# Nanobody substitutions against a four-helix bundle protein

The target is a four-helix bundle protein from Bacteroidota, possibly a single domain of it: MAKLRDIKNEVNYLIYEVISDCNTFMSIHPDKKDKAVKLVEEAVKLRNNLIQKINHPTETSSKYFKDLRTDLINGADKIFEKLRKLIK

The starting nanobody, numbered sequentially along its chain: QVQLQESGGGLVQAGESLRLSCAASGGTSSINAMGWFRQAPGKEREFVASIRVFTGRTYAMDFVKGRFTISRDNSKNTLYLQMNSLKPEDTAVYYCAASLVSFDLEAAEGYDYWGQGTQVTVSS

Predicted structure:
């Protein structure tokens, strides 16, 4: 369905940007590569969990998908924050 | 190549408000964060506030918390700084900056592109 494809695209796009930041971070700070790789793994797990919920929804309401978008934004921001804190 | 153009600076009285704008153009899809810095005469450029483009998280220095609000209009690629309760010590050139990363948001060295700056003067 067009709505489900749109939210899947949103998930994949934002998770890609998280992983891209992690890759750039590892290039600049190779001494912290092991920690940044774990953040890439966290991003993949977040993506897979959200895609599973989109493919197997427990509700058909617009609130369900709004909550998934909120989970995406908050989850991505937590990974970005972990990456920022590694600079210190 | 990203280009940044600030506007909205000027002369105001202490206690008044001013809103700065920064229009981004060019290759803006690569911008992951935007921020405001300021430089008073004889001082080093200092961080004021920043925003992570993709998630909207903001950071601001303690000296501006409660008075300045950073925001961004994604549809216009425009960054704003709402400055309330202005004080003479806020007098400075204010610079817009943009970063290719989302993790180095509070240091000038983390920013890849810079505007020319806009003068804000607050008289007592």
């Amino acid at each position: 369905m067009a709505k489900l494809r749109d939210i899947k695209n949103e998930v994949n796009y934002l998770i890609y940007e998280v992983i891209s930041d992690c890759n750039t971070f590892m290039s600049i700070h190779p001494d912290k590569k092991d920690k940044a790789v774990k953040l890439v793994e966290e991003a993949v797990k977040l993506r897979n969990n959200l895609i599973q919920k989109i493919n197997h929804p427990t509700e058909t309401s617009s609130k369900y998908f709004k909550d998934l978008r909120t989970d995406l934004i908050n989850g991505a921001d937590k990974i970005f924050e972990k990456l920022r804190k590694l600079i210190k | 190549q990203v280009q940044l153009q600030e506007s909205g600076g000027g002369l105001v009285q202490a206690g008044e408000s001013l809103r700065l704008s920064c229009a981004a153009s060019g290759g803006t899809s690569s911008i992951n964060a935007m921020g405001w810095f300021r430089q008073a005469p004889g001082k080093e450029r200092e961080f004021v506030a920043s925003i992570r483009v993709f998630t909207g998280r903001t950071y601001a220095m303690d000296f501006v918390k409660g008075r300045f609000t950073i925001s961004r209009d994604n549809s216009k690629n425009t960054l704003y700084l709402q400055m309330n309760s202005l004080k003479p010590e806020d007098t400075a050139v204010y610079y817009c900056a943009a970063s290719l990363v989302s993790f180095d948001l509070e240091a000038a060295e983390g920013y890849d592109y810079w505007g020319q700056g806009t003068q804000v003067t607050v008289s007592s």

All structures and changes in binding described here come from prediction, not measurement.

## Trial 1: Y59→F/L100→F/E106→Q

The variant Y59→F/L100→F/E106→Q scores far below the starting design, which remains the incumbent. The model cannot place it reliably on the target. Originally, binder Y59 in CDR2 hydrogen-bonds to target E81 and R84, while in CDR3, L100 grazes target D21 and E106 forms a salt bridge with R84. Phenylalanine lacks tyrosine's hydroxyl and glutamine lacks glutamate's charge, so polar contacts around R84 may suffer, but no single substitution can be blamed.

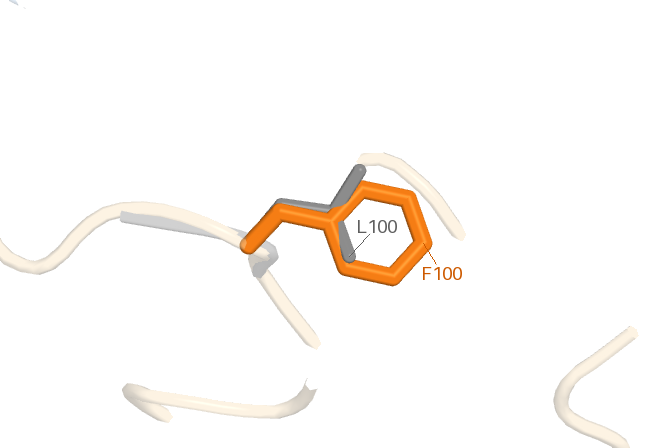
L100→F overlaid on the earlier pose, with the old side chain gray and the new one orange; target residues, blue in close-ups, are too distant to appear. Dashes in these pictures mark polar contacts in a single prediction; the text goes by what most predictions agree on, which may be fewer bonds.

## Trial 2: R57→H

With R57→H in CDR2, the modelled interface deteriorates. The binder's arginine lies against target D77 and E81 and forms salt bridges with both. Histidine, shorter and mostly uncharged, only rests against D77. A new salt bridge between binder E106 and target K88 does not compensate, suggesting that this acidic patch favors a long, positive side chain.

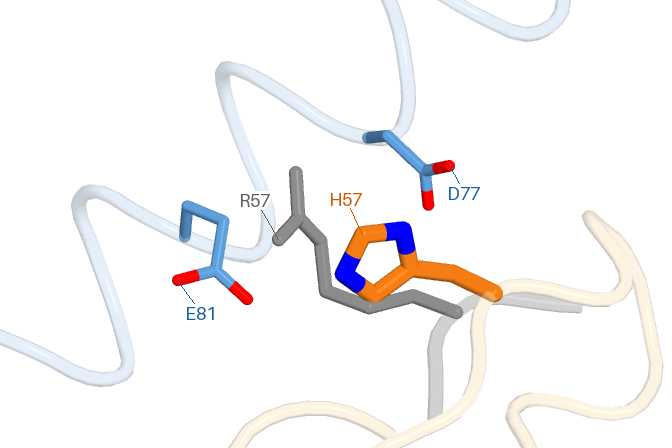
R57→H beside target D77 and E81.

## Trial 3: Y59→S

Y59→S leaves the nanobody much less likely to bind, by the model, and no dependable pose emerges. The binder's tyrosine leans on target R84 and hydrogen-bonds to it and to E81. Serine also has a hydroxyl, but on a far shorter side chain, so the loss of reach or bulk may be what matters.

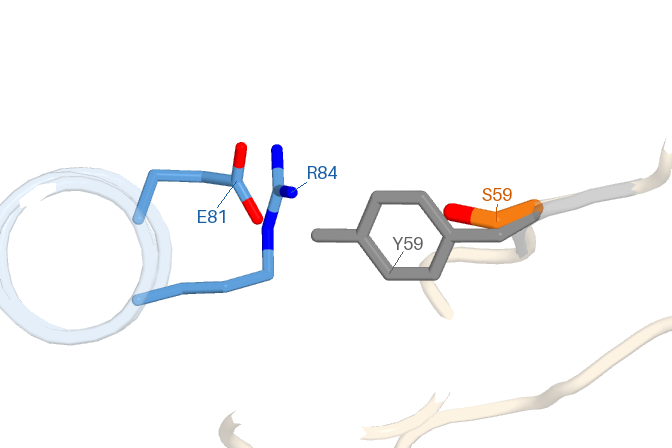
Y59→S overlaid on the earlier pose, with target E81 and R84.

## Trial 4: N32→D/R57→V/Y59→H

Together, N32→D/R57→V/Y59→H score far below the incumbent, with no trustworthy placement on the target. Binder N32 in CDR1 hydrogen-bonds to target D21, and aspartate would bring like charges together there. Valine at 57 cannot form salt bridges with target D77 and E81, and histidine at 59 has less reach than tyrosine toward E81 and R84. Any or all of these could contribute.

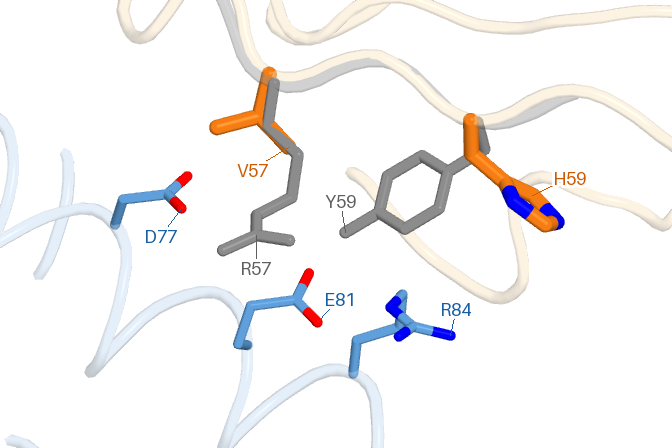
R57→V and Y59→H overlaid on the earlier pose, with target D77, E81 and R84.

## Trial 5: F54→R

F54→R in CDR2 is computed to be favorable, and this variant becomes the incumbent. The binder's phenylalanine sits against target Y13, L14 and E17. Arginine gives up the first two contacts but stays alongside E17 and forms a salt bridge with it. Elsewhere, binder F103 gains contact with target T24, and binder E106 pairs with target K88. Matching the charge of E17 appears to be worth more than the ring's nonpolar contacts.

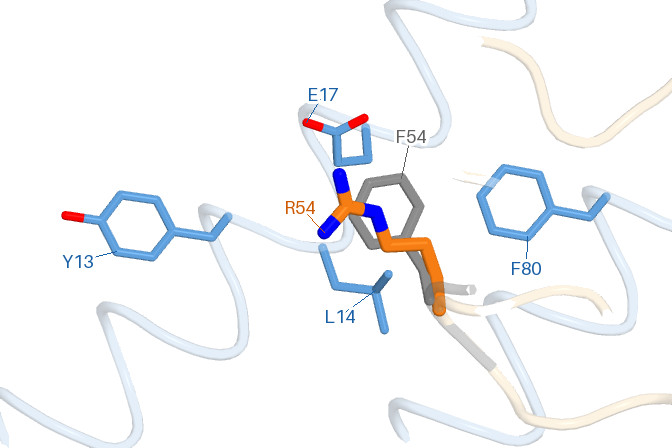
F54→R among target Y13, L14, E17 and F80.

## Trial 6: F103→M

After F103→M in CDR3, the modelled interface deteriorates sharply, and the model no longer settles on a pose. Binder F103 nestles among target D21, T24, F25, L83, R84 and I87, a largely nonpolar site. Methionine is hydrophobic too, but narrow and flexible, and probably cannot fill the space as a broad, rigid ring does.

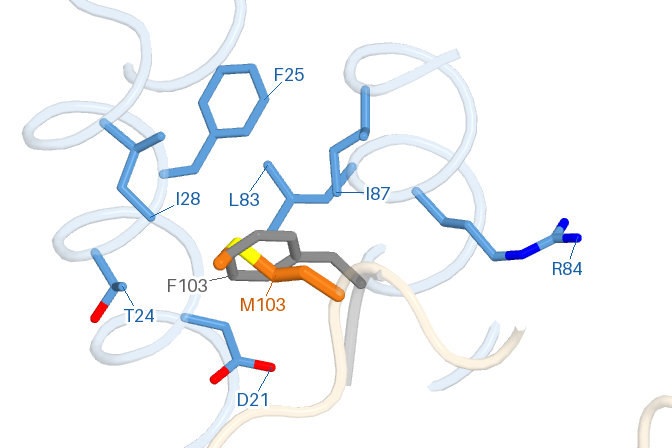
F103→M with target D21, T24, F25, I28, L83, R84 and I87.

## Trial 7: L105→P

L105→P in CDR3 scores far below the incumbent. The binder's leucine only brushes target R84, whereas proline sits firmly against it, and binder R54 gains contact with target L14. Binder R52 also moves clear of the like-charged R84. However, binder Y59 loses its hydrogen bond to R84, and binder S102 loses contact with target F80. Proline restricts the backbone and may distort the loop, so closer local contact need not mean a better design.

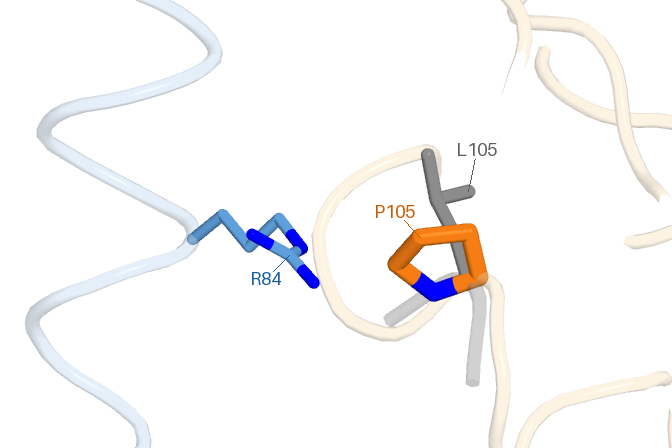
L105→P next to target R84.

## Trial 8: N32→G

With N32→G in CDR1, the modelled interface improves, and the substitution is carried forward. In the incumbent, binder N32 by now only skims target E17 and D21, and glycine makes no lasting contact. Binder R54 gains contact with target L14, while binder F103 loses its contact with target T24. Removing the side chain may give neighboring residues room to settle, though the contacts alone do not establish why it helps.

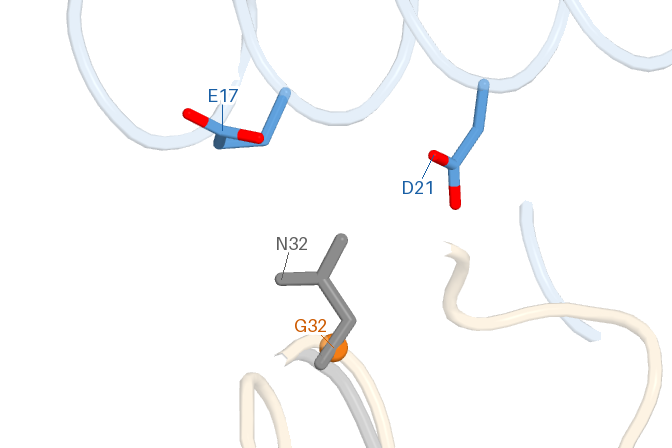
N32→G near target E17 and D21.

## Trial 9: R54→Y

The R54→Y variant is less likely to bind, by the model. In the incumbent, binder R54 lies along target L14, E17 and F80, hydrogen-bonds to Y13 and forms a salt bridge with E17. Tyrosine preserves the packing, but loses the bond to Y13 and offers E17 only a neutral hydrogen bond. With so much else retained, the missing charge is a likely cause.

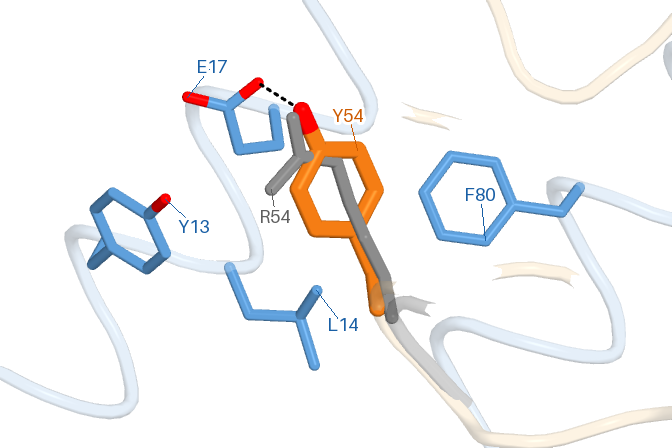
R54→Y with target Y13, L14, E17 and F80.

## Trial 10: G110→S

G110→S in CDR3 scores about level with the incumbent and is not kept. Neither glycine nor serine makes sustained contact with the target, and this binder position seems to accommodate a small side chain without consequence.

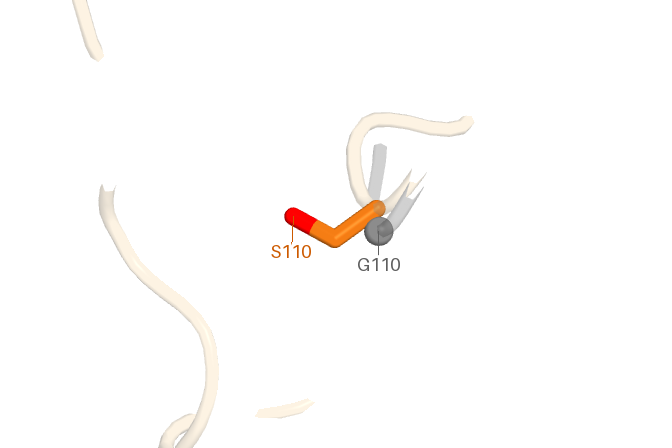
G110→S, with no target residue near enough to draw.

## Trial 11: A107→S

A107→S in CDR3 is computed to be strongly unfavorable. Neither side chain stays in touch with the target, and the only contact lost is between binder R54 and target F80. An indirect effect on loop shape is possible, but the contacts do not explain so large a drop.

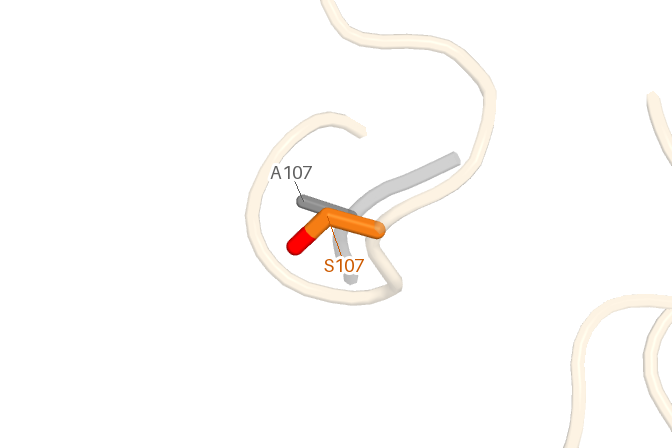
A107→S, with no target residue in drawing range.

## Trial 12: R54→I

The R54→I variant falls far below the incumbent in score. Isoleucine at this binder position still rests against target L14 and E17, but loses the salt bridge to E17, the hydrogen bond to Y13 and the contact with F80. Being both shorter and nonpolar, it supplies neither arginine's reach nor its charge, which may be why it fares worse than tyrosine.

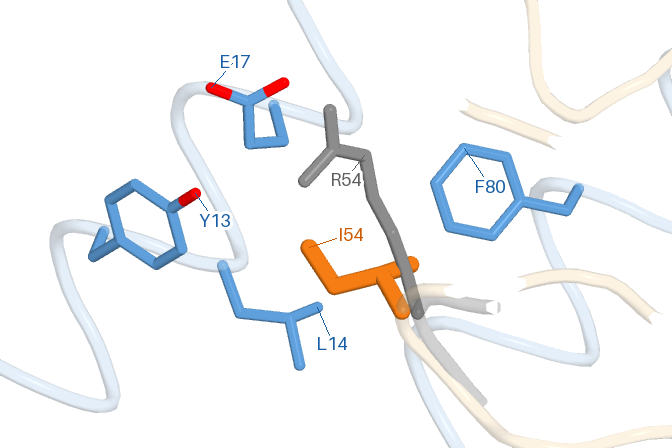
R54→I amid target Y13, L14, E17 and F80.

## Trial 13: Y59→I/L100→R/A107→S

The variant Y59→I/L100→R/A107→S is more likely to bind, by the model, and becomes the incumbent with all three substitutions. Binder I59 merely grazes target R84, giving up tyrosine's hydrogen bonds to E81 and R84. Binder R100, like the leucine before it, only brushes target D21, and S107 stays clear of the target. Binder R52 gains packing against target E81.

Arginine at 100 may suit the acidic surroundings, although it forms no salt bridge, and isoleucine may retain useful bulk that serine at 59 lacked. No substitution can be credited individually. Evidently Y59's hydrogen bonds are dispensable in this combination, and A107→S, strongly unfavorable alone in the model, is tolerated here.

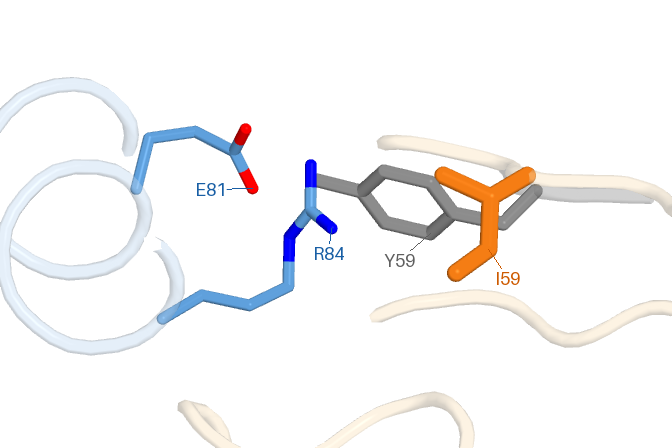
Y59→I beside target E81 and R84.

## Trial 14: R54→F

R54→F, which restores the starting residue, scores below the incumbent. The ring contacts target Y13, L14 and E17, but loses arginine's contact with F80 and its salt bridge to E17. This mirrors trial 5 and again points to the value of a positive charge. The salt bridge from binder E106 to target K88 reappears, but it has accompanied both better and worse variants and is a poor guide.

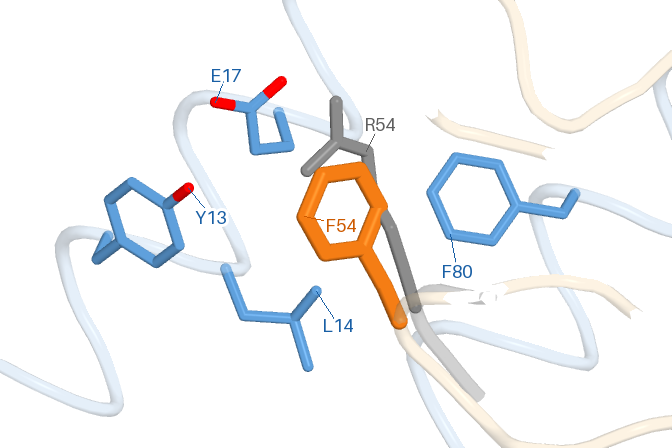
R54→F with target Y13, L14, E17 and F80.

## Trial 15: T55→S

With T55→S in CDR2, the modelled interface deteriorates severely, leaving no reliable pose. Binder T55 fits against target I73, A76, D77 and F80 and hydrogen-bonds to D77. Serine keeps the hydroxyl and lacks only a methyl group, which suggests that this group fills a snug nonpolar space or holds the hydroxyl in position.

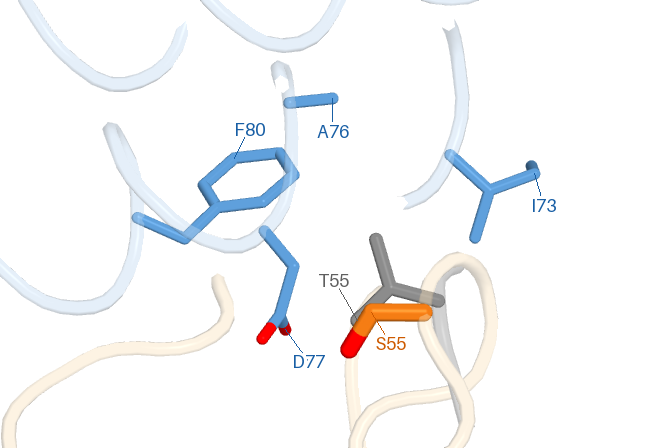
T55→S overlaid on the earlier pose, with target I73, A76, D77 and F80.

## Trial 16: T55→A

T55→A is computed to be highly unfavorable. Alanine in the binder keeps contact with target F80 alone, losing I73, A76 and D77 along with the hydrogen bond. Taken with the serine result, this suggests that neither a small polar nor a small nonpolar side chain is enough, and that threonine suits the site by combining both characters.

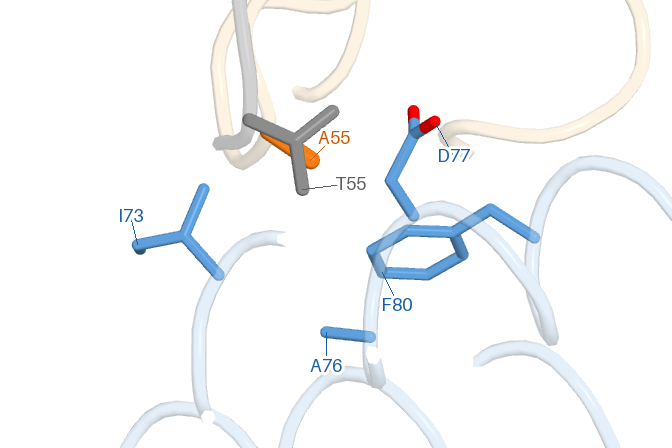
T55→A facing target I73, A76, D77 and F80.

## Trial 17: L105→Q

L105→Q makes the nanobody far less likely to bind, by the model. In the current incumbent, binder L105 rests against target R84, whereas glutamine makes only glancing contact with R84 and E81. Leucine may cover the nonpolar stem of the arginine while supporting the shape of CDR3. That would fit both results here, since glutamine is polar and proline constrains the backbone.

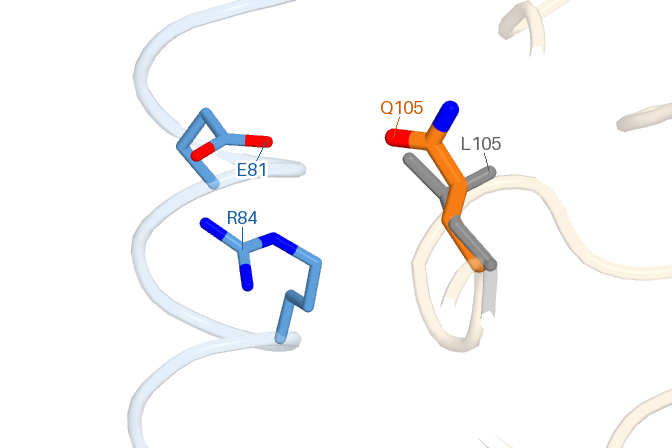
L105→Q near target E81 and R84.

## Trial 18: R52→Y

The R52→Y variant, altered in CDR2, scores well below the incumbent, by a large margin, and its position on the target is uncertain. Binder R52 forms salt bridges with target D77 and E81 and lies against F80 and E81, despite being near the like-charged R84. Tyrosine removes the positive charge and introduces a rigid ring, so either lost attraction or crowding could be responsible.

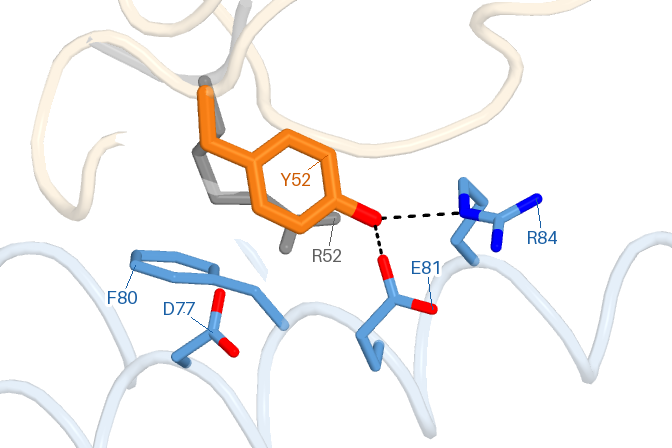
R52→Y among target D77, F80, E81 and R84.

## Trial 19: R52→N

R52→N leaves the modelled interface about as good as before, and the incumbent stays. Asparagine loses the salt bridges and only skims target D77 and F80, but also avoids the like-charge encounter with R84. Binder R54 gains a salt bridge with target D21 and binder V101 gains contact with it, while binder T55 loses target I73. These shifts may offset one another. Because a small neutral residue is tolerated, tyrosine's result more plausibly reflects its bulk than lost charge alone.

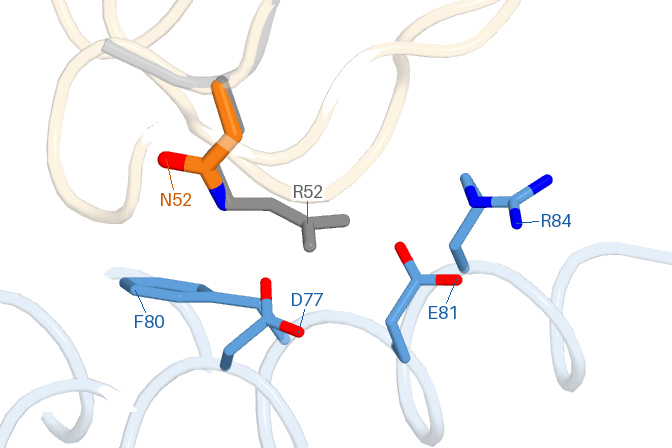
R52→N with target D77, F80, E81 and R84.

## The final design

The best design overall comes from trial 13 and carries N32→G/F54→R/Y59→I/L100→R/A107→S. It scores far above the starting nanobody, and its interface is predicted with confidence.

Final sequence: QVQLQESGGGLVQAGESLRLSCAASGGTSSIGAMGWFRQAPGKEREFVASIRVRTGRTIAMDFVKGRFTISRDNSKNTLYLQMNSLKPEDTAVYYCAASRVSFDLESAEGYDYWGQGTQVTVSS

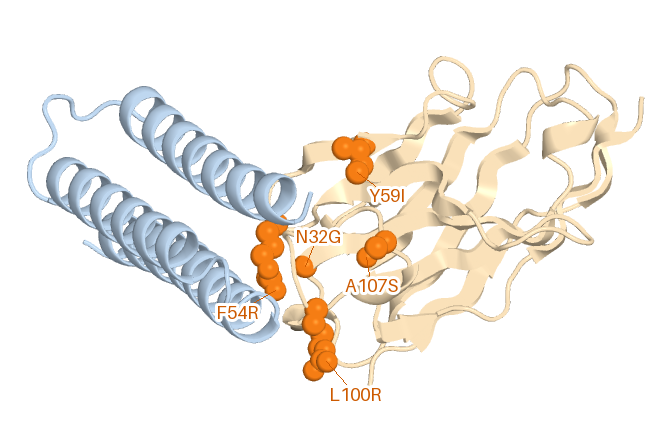
The final complex, with the target pale blue, the binder pale orange and the side chains that differ from the start as orange spheres.

## What this target wants from a binder

The predictions favor a binder that meets the acidic residues of the target's helices with long, positive side chains from CDR2. Binder R54 pairs with target E17 and outperforms phenylalanine, tyrosine and isoleucine, while binder R57 pairs with target D77 and E81. Binder R52 engages that same pair, although asparagine does about as well. Among these charges, binder position 55 favors threonine, whose branched, hydroxyl-bearing side chain fits target I73, A76, D77 and F80.

In CDR3, the predictions favor an aromatic ring at 103, against target F25, L83, I87 and their neighbors, and leucine at 105, against target R84. Binder V101 meets target T24, the backbone of S102 hydrogen-bonds to target D21, D104 rests against target I87, and E106 pairs with target R84. None of these last four was varied alone, so their individual importance is unknown.

The changes to avoid, by the model, are removing the charge at binder position 54 or 57, shrinking T55, replacing F103 with a flexible chain, and placing tyrosine at 52, serine at 59, or proline or glutamine at 105. Glycine is favored over asparagine at 32. Binder I59, R100 and S107 are supported only as a set, and are best carried together.